# Reading an antibody interface on a Holliday junction resolvase

One glutamate near the target's C-terminus stood out in this site, its carboxylate held by a serine, a tyrosine and an arginine of the antibody light chain. The target was a Holliday junction resolvase from Streptomycetaceae, and the binder an antibody Fv. All interfaces were computer models, and all effects on binding were predicted from them rather than measured.

Target sequence: MTRSNYARGRDLEHRVRSELREQGYEVLRTAGSKSKVDLVAIKPRQILFVQCKRSGALPPAEWNALWDLSAIAGAVPVLAEQLSRGRRYWRLTARKAIPGARQPMVELQLDELAGVPL

Starting design: VH: EVQLLESGGGLVQPGGSLRLSCAASGFTFDEFKMSWVRQAPGKGLEWVSSIQAYSDNSYYADSVKGRFTISRDNSKNTLYLQMNSLRAEDTAVYYCARLGARFINSNALETVWGQGTTVTVSS VL: QAVLTQPASLSASPGASASLTCTLRSGIYVEGKSIYWYQQKPGSPPQYLLRYLSDSNKQQGSGVPSRFSGSKDASANAGILLISGLQSEDEADYYCMILKKGRTVFGGGTKLTVL

Folding the sequences together gives this model.
């Protein structure tokens, strides 16, 4: 029995929120289906802006919206991807100019993130 | 030069207590999760406890939970392990370690180990 | 059921390569986990070798020769430490480690013998 894409998307967001909370983040959800950011995760001296996408891909408009908002807030732009088993997290490293181009990002392990110095 | 220097080990009877200390230097101590790892004679490495940066969150191996308390004094750059109700199986070399955690754009994920301090629990 | 499983021993000849495995138990997946590797010689503390999360996010320890490298085998659910061009001083115990939910988990260690 296959759940809808909408339900699977919300399932990913719930799992990501749970994993962030297990790591000690305070987590806020954004409202609305077209939010630039799904989750805001906060530890001392660290803010993550997280977008959850099962495919692990964002078109340039969505990518750059996440990037630009994170830069305004001094937050780390994070993309959460669903794998066949588990999740994978990415930090965005640059704006994305062209649809279909390689996504400028590096893989993260959440346990390894420390706060930003003052 | 990043350094971790443990002290406070010794010989203690079962049921006794010891407090281990770890003096840290060469890095911004407050910003790192700090850990204790032990190694019994002839055995492998066993994680004992960790305490997070910038919070009171601490974590313990099941084998020591309720008996050991990790703490830190950021003003003294010192990590502590209070060990109560000691048992023979707690006999080990205890290492202070900086395990994992990095700032954005930092390479400070390199693990740093102390020299170790020996705890012997024996009648 | 150990969280991380390493073979207890491994032998290899000088000049050859050794592939040391660190297998995560069922339900804990190597994807998205940094695998840390340590070398320990008798009478000494462990020493950091390297960390591997992915090709885009990895770190070699200071002074660690490039013949030490990390990788993953997703089909085996394992982290891999590759030591190429084996030398006699590589004879040591090797431990893997992961960070999980604020905790730290070590493997049981592999004794590498260079014959």
């Amino acid at each position: 029995m296959t759940r809808s894409n909408y339900a699977r998307g919300r399932d990913l967001e719930h799992r990501v929120r749970s994993e962030l909370r297990e790591q000690g983040y305070e987590v806020l959800r954004t409202a609305g289906s077209k939010s630039k950011v799904d989750l805001v995760a906060i530890k001392p001296r660290q803010i993550l802006f997280v977008q959850c996408k099962r495919s692990g891909a964002l078109p340039p408009a969505e990518w750059n919206a996440l990037w630009d908002l994170s830069a305004i807030a001094g937050a780390v732009p994070v993309l959460a991807e669903q794998l066949s088993r588990g999740r994978r997290y990415w930090r965005l490293t640059a704006r994305k100019a062209i649809p279909g181009a390689r996504q400028p990002m590096v893989e993260l392990q959440l346990d390894e993130l420390a706060g930003v110095p003052l | 030069e990043v350094q971790l220097l443990e002290s406070g080990g010794g010989l203690v009877q079962p049921g006794g207590s010891l407090r281990l200390s770890c003096a840290a230097s060469g890095f911004t101590f407050d910003e790192f999760k700090m850990s204790w790892v032990r190694q019994a004679p002839g055995k492998g490495l066993e994680w004992v406890s960790s305490i997070q940066a910038y919070s009171d969150n601490s974590y313990y191996a099941d084998s020591v939970k309720g008996r050991f308390t990790i703490s830190r004094d950021n003003s003294k750059n010192t990590l502590y392990l209070q060990m109560n109700s000691l048992r023979a199986e707690d006999t080990a070399v205890y290492y202070c370690a900086r395990l994992g955690a990095r700032f954005i754009n930092s390479n400070a994920l390199e693990t740093v180990w102390g020299q170790g301090t020996t705890v012997t629990v024996s009648s | 059921q150990a969280v991380l499983t390493q073979p207890a021993s491994l032998s290899a000849s000088p000049g050859a390569s050794a592939s040391l495995t660190c297998t995560l138990r069922s339900g804990i997946y190597v994807e998205g986990k940094s695998i840390y590797w340590y070398q320990q010689k008798p009478g000494s503390p462990p020493q950091y070798l390297l960390r591997y999360l992915s090709d885009s996010n990895k770190q070699q320890g200071s002074g660690v020769p490039s013949r030490f490298s990390g990788s993953k085998d997703a089909s085996a659910n394992a982290g891999i430490l590759l030591i190429s061009g084996l030398q006699s001083e590589d004879e040591a115990d090797y431990y893997c480690m992961i960070l999980k939910k604020g905790r730290t988990v070590f493997g049981g260690g592999t004794k590498l013998t260079v014959l």

H: and L: mark the binder's heavy and light chains, numbered sequentially rather than by an antibody scheme; unprefixed residues are the target's. The glutamate was E112, and its partners were L:S34, L:Y36 and L:R51. Beside them, CDR-H3 ran along the target's tail toward P117. Each trial was built on and compared with the current lead, initially the starting design.

## Trial 1: H:N105K

H:N105K was flagged as probably indistinguishable from the starting design in predicted binding. This CDR-H3 asparagine had hydrogen-bonded to R91. Lysine kept only the packing, but the backbone of H:I104 picked up a bond to the same arginine, perhaps compensating. The mutation was not kept.

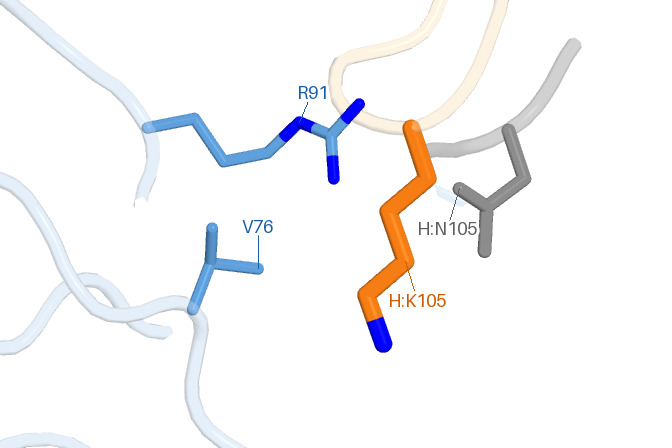
H:N105K near V76 and R91, with the old side chain gray, the new one orange and target residues blue. Throughout, dashed lines are the polar contacts of just the one model drawn; the text counts only contacts that most of the models share.

## Trial 2: H:F103P/L:G102L

Introducing H:F103P/L:G102L gave an improvement in predicted binding. In CDR-H3, phenylalanine had lain along G115, V116 and P117, whereas proline retained just P117. In CDR-L3, leucine rested against Q23, which glycine had only grazed. Proline may have stiffened its loop while leucine added contact surface, but neither was tested alone. Both entered the current lead.

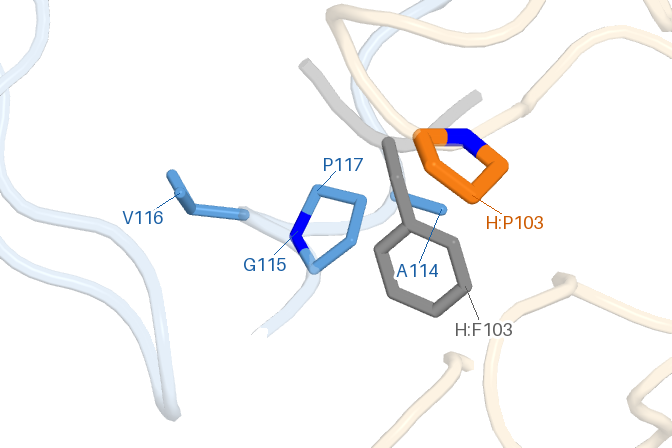
H:F103P beside target residues A114 through P117.

## Trial 3: L:S54D/L:K100R

The L:S54D/L:K100R mutations compromised predicted affinity for the target. In CDR-L2, a serine hydrogen bond to E107 gave way to a carboxylate close to that glutamate, a plausible source of repulsion. In CDR-L3, arginine skimmed D111 much as lysine had. The salt bridge from L:E31 to R85 also disappeared, and the pair was dropped.

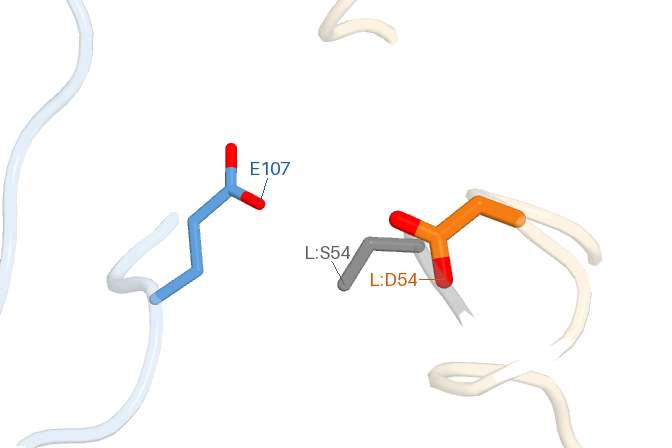
L:S54D next to target E107.

## Trial 4: L:S54Y/L:K101H

With L:S54Y/L:K101H introduced, the computed affinity fell sharply. Tyrosine preserved the hydrogen bond to E107 and added packing. The CDR-L3 histidine leaned on E22 and made a backbone hydrogen bond to D111, but lacked the lysine's salt bridge to E22, as expected of a mostly neutral side chain. L:E31 also lost its bridge to R85, so weaker charge pairing seemed a likely cause. Neither mutation was retained.

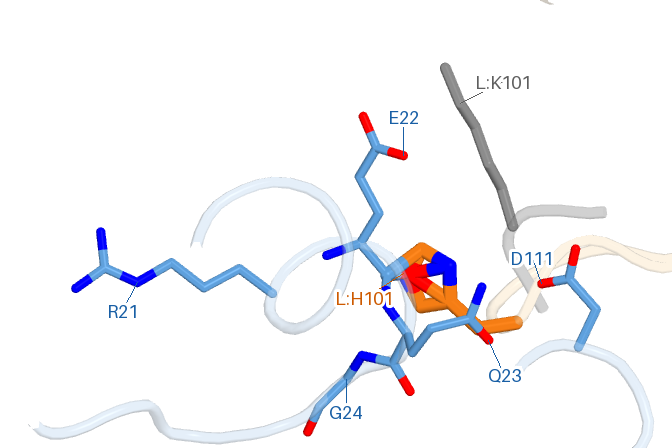
L:K101H with target residues R21 through G24 and D111.

## Trial 5: H:R102Q

Against the target, the H:R102Q variant was predicted to perform on par with the current lead. This CDR-H3 position held E112 and A114 through backbone-to-backbone hydrogen bonds, which glutamine preserved while also touching E112. That reliance on the main chain probably explained the tolerance in this background. Arginine stayed.

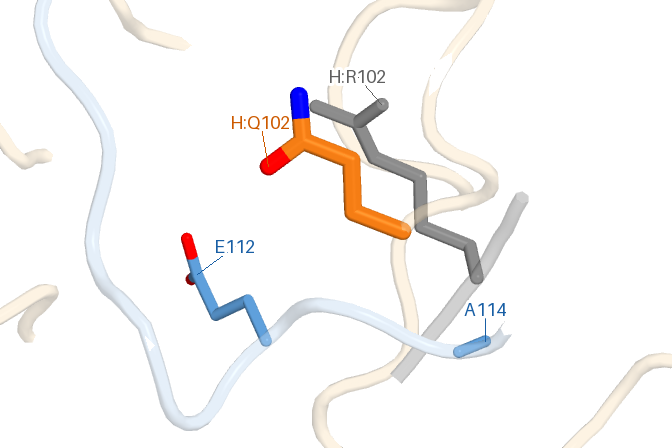
H:R102Q alongside target E112 and A114.

## Trial 6: H:A101S/H:R102H

The modelled affinity conferred by H:A101S/H:R102H roughly equalled that of the current lead. Serine gave up most of the alanine's packing against E112 and A114, while histidine kept the backbone bonds and settled against E112. The small loss and gain may have cancelled, and the current lead stood.

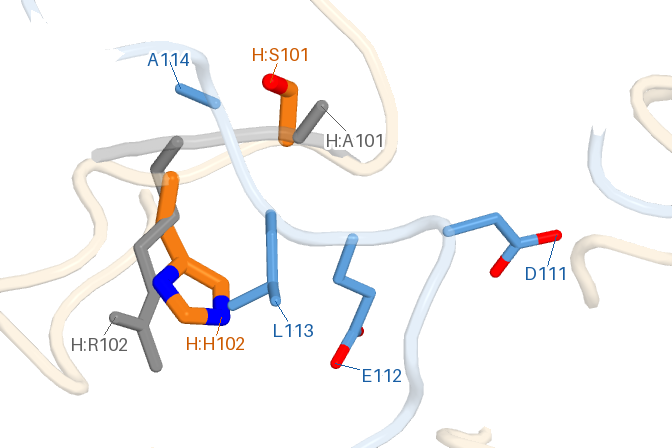
H:A101S/H:R102H beside target residues D111 through A114.

## Trial 7: H:Q52W/L:G32V

The prediction flagged H:Q52W/L:G32V as probably tighter than the current lead. The CDR-H2 glutamine had scarcely reached K43; tryptophan lay against L113 and A114, a nonpolar patch suited to an indole. In CDR-L1, valine made a backbone hydrogen bond to Q109, which glycine had only brushed, and neighbouring L:K33 gained a salt bridge to D111. Either chain could have supplied the benefit, and both mutations were carried forward.

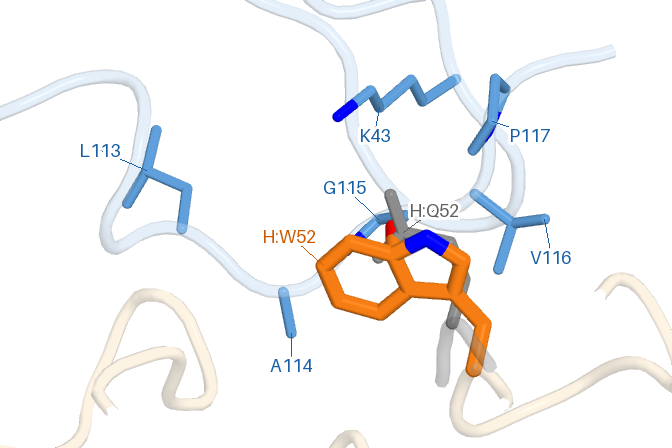
H:Q52W with target K43 and the stretch from L113 to P117.

## Trial 8: L:L53K

Introducing L:L53K brought a decline in predicted binding. Lysine kept this CDR-L2 leucine's contact with E107, adding a salt bridge to it and a hydrogen bond to Q109. However, framework residue L:R51 lost its salt bridge to E112, and L:A74 its backbone bond to R85. The new polar contacts were apparently worth less than those lost, and leucine remained.

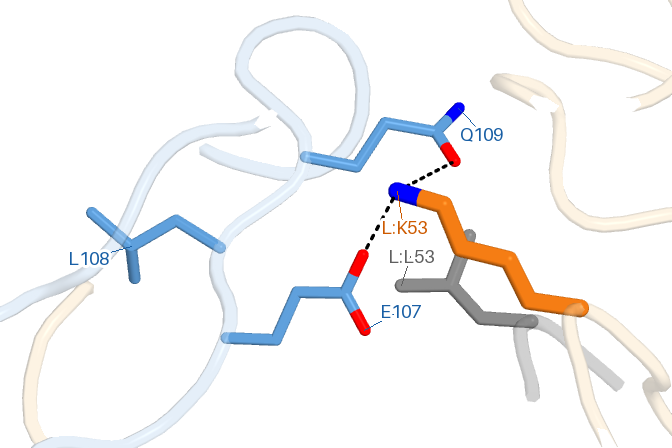
L:L53K near target E107, L108 and Q109.

## Trial 9: H:D30I

The H:D30I mutation boosted predicted affinity for the target. Neither residue at this CDR-H1 position made a lasting target contact. H:R102 gained a further hydrogen bond to the backbone of E112, suggesting an indirect effect, although the contacts did not explain how it arose. Isoleucine joined the current lead.

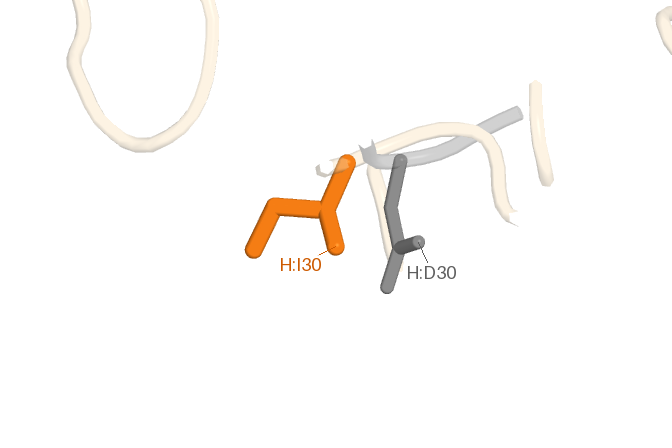
H:D30I, with no target residue close enough to be drawn.

## Trial 10: H:I104T

With H:I104T in place, the modelled affinity fell steeply. Isoleucine had nestled among V76, R91, L113 and V116, its backbone bonded to that of G115. The smaller, more polar threonine held none of these contacts reliably, and H:A101 came away from E112 and A114. This single change suggested that isoleucine was a hydrophobic anchor for CDR-H3, and it stayed.

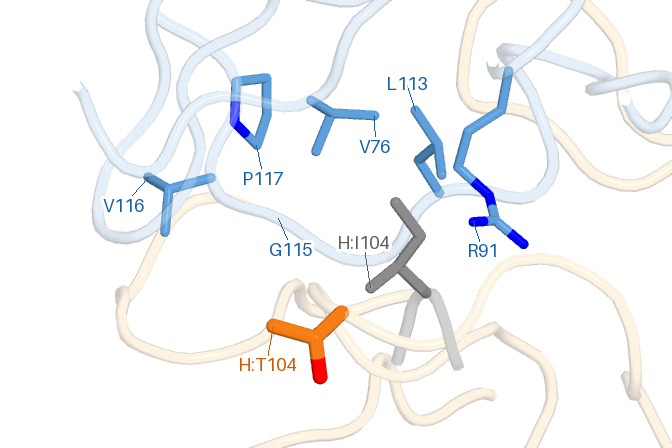
H:I104T among target V76, R91, L113, G115, V116 and P117.

## Trial 11: L:V32I

The L:V32I variant was predicted to perform far worse against the target than the current lead, in whose model valine now rested on R88. Isoleucine exchanged that contact for a backbone hydrogen bond to Q109, while the heavy chain lost packing at P44 and P117. The extra bulk may have shifted the whole Fv, though the local contacts hardly accounted for so large a penalty. Valine was kept.

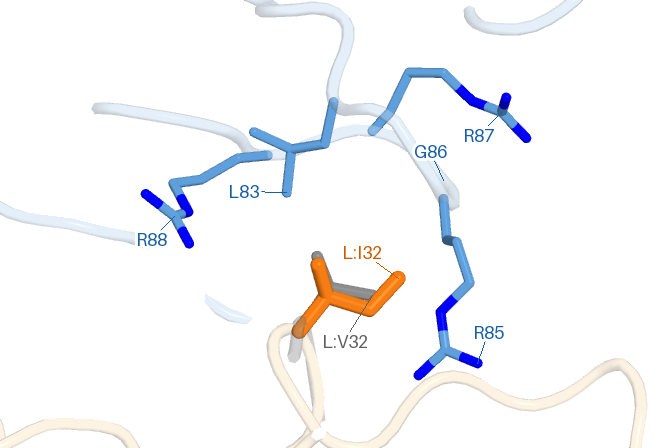
L:V32I beside target L83 and residues R85 through R88.

## Trial 12: H:G100Y/L:V32Y

The computed affinity conferred by H:G100Y/L:V32Y trailed that of the current lead by a wide margin. The CDR-H3 tyrosine, like glycine, only grazed E112. The CDR-L1 tyrosine left R88 for L83, R85 and G86, and heavy-chain packing at P44 and P117 was again lost. One or both rings may have disturbed the fit, and neither was adopted.

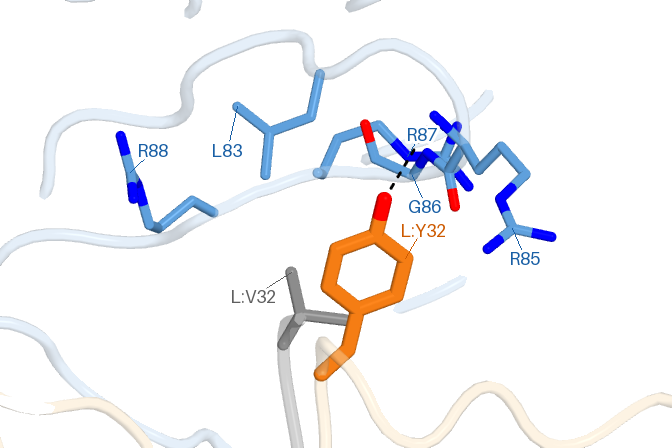
L:V32Y near target L83 and residues R85 through R88.

## Trial 13: H:E31A/L:L99I

H:E31A/L:L99I was flagged as probably much looser than the current lead in predicted binding. Little changed locally: alanine in CDR-H1 stayed at the fringe of the target's tail, as glutamate had, and isoleucine in CDR-L3 kept the leucine's contact with D111. Yet H:P103 slid from P117 to L118, and H:I104 lost its backbone bond to G115. That slippage may have mattered, but could not be assigned to either mutation. Both were discarded.

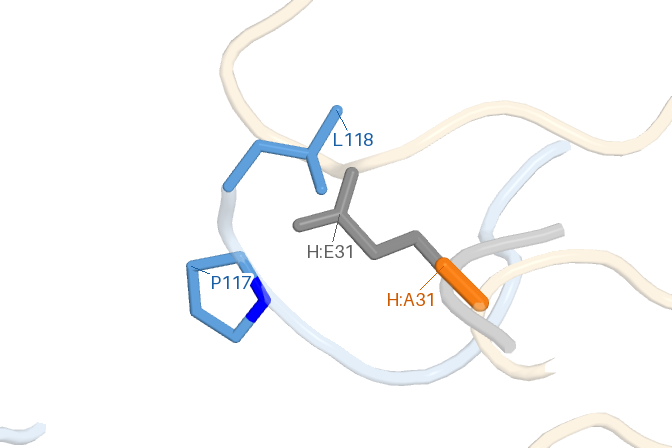
H:E31A near target P117 and L118.

## Trial 14: H:E31Y/H:Y54P

Introducing H:E31Y/H:Y54P produced a decline in modelled binding. The new CDR-H1 tyrosine sat against P117, which glutamate had only skimmed. In CDR-H2, proline touched G115 instead of R45, and adjacent H:S55 lost P44. Removing an aromatic partner for the arginine, or constraining that loop, may have outweighed the added contact. The current lead was unchanged.

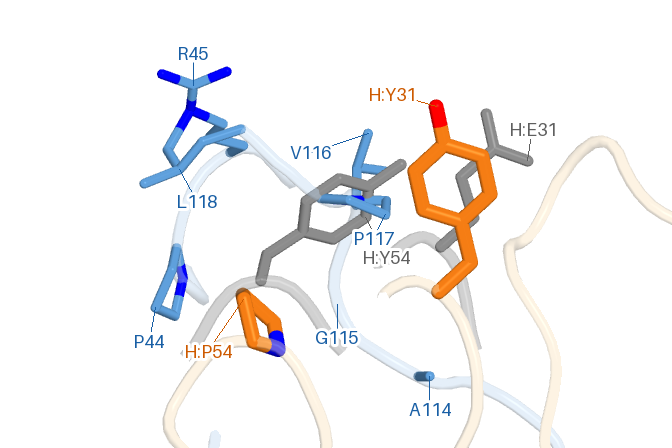
H:E31Y/H:Y54P with target P44, R45 and residues A114 through L118.

## Trial 15: H:A101S/H:R102Q

The H:A101S/H:R102Q mutations severely compromised predicted affinity. Serine again loosened the packing against E112 and A114, but this time glutamine kept only the backbone-to-backbone bond with E112, and H:I104 lost its bond to G115. Each mutation had appeared in a neutral variant, in trials 5 and 6, so their tolerance seemed to depend on context: the pairing, the mutations adopted since, or both. They were not carried forward.

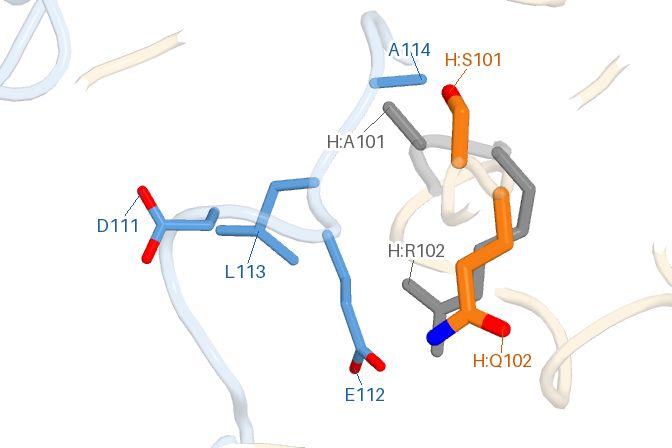
H:A101S/H:R102Q alongside target residues D111 through A114.

## Trial 16: L:L53W/L:S54F

Against the target, the L:L53W/L:S54F variant was computed to perform far worse than the current lead. Tryptophan extended the leucine's E107 contact to L108 and Q109, and phenylalanine reached R88, whereas serine had just brushed E107. Meanwhile H:A101 and H:R102 lost contacts with E112, and H:S55 with P44. A bulkier CDR-L2 may have gained surface at the heavy chain's expense, and the pair was set aside.

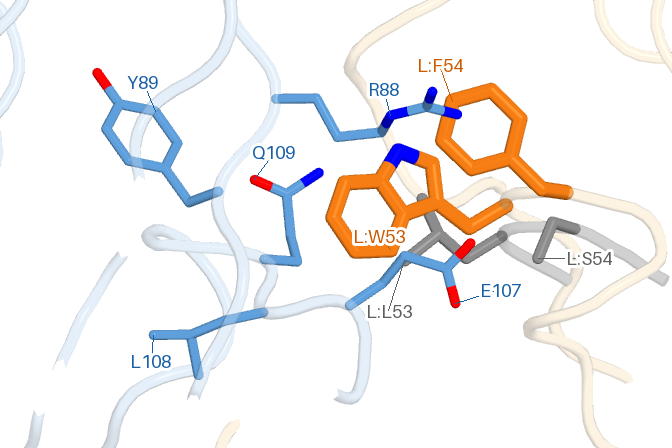
L:L53W/L:S54F with target R88, Y89 and residues E107 through Q109.

## The overall best design

The best design was that of trial 9, carrying H:D30I/H:Q52W/H:F103P/L:G32V/L:G102L. It ranked far above the start in predicted binding, and its interface was modelled with confidence.

Final design: VH: EVQLLESGGGLVQPGGSLRLSCAASGFTFIEFKMSWVRQAPGKGLEWVSSIWAYSDNSYYADSVKGRFTISRDNSKNTLYLQMNSLRAEDTAVYYCARLGARPINSNALETVWGQGTTVTVSS VL: QAVLTQPASLSASPGASASLTCTLRSGIYVEVKSIYWYQQKPGSPPQYLLRYLSDSNKQQGSGVPSRFSGSKDASANAGILLISGLQSEDEADYYCMILKKLRTVFGGGTKLTVL

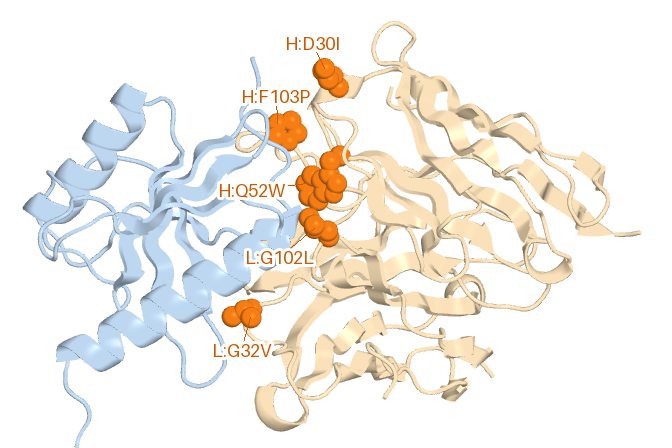
The final complex, with the target pale blue, the binder pale orange and side chains that differ from the start as orange spheres.

## What this target wants from a binder

The predictions favored surrounding E112 with hydrogen-bond donors at L:S34 and L:Y36 and a positive charge at L:R51, while H:R102 paired with the backbone of E112 and A114. Next to this polar centre, they favored a branched hydrophobic side chain at H:I104, seated among V76, R91, L113 and V116, with compact H:A101 and H:P103 lying along the tail.

Around the rim, the preferred design matched charges: L:K101 with E22, L:K33 with D111 and L:E31 with R85. It placed an aromatic ring at H:Y54 against R45 and modest aliphatic side chains at L:V32, L:L53 and L:L102. H:W52 was favored as part of a pair, and H:I30 on its own despite making no direct contact.

The predictions argued against threonine in place of H:I104, enlarging L:V32 and lysine in place of L:L53. Paired mutations also cautioned against an acid beside E107, losing the charge facing E22 and crowding CDR-L2 with aromatics. New contacts at the rim generally did not pay when the hold on E112 and the tail loosened with them.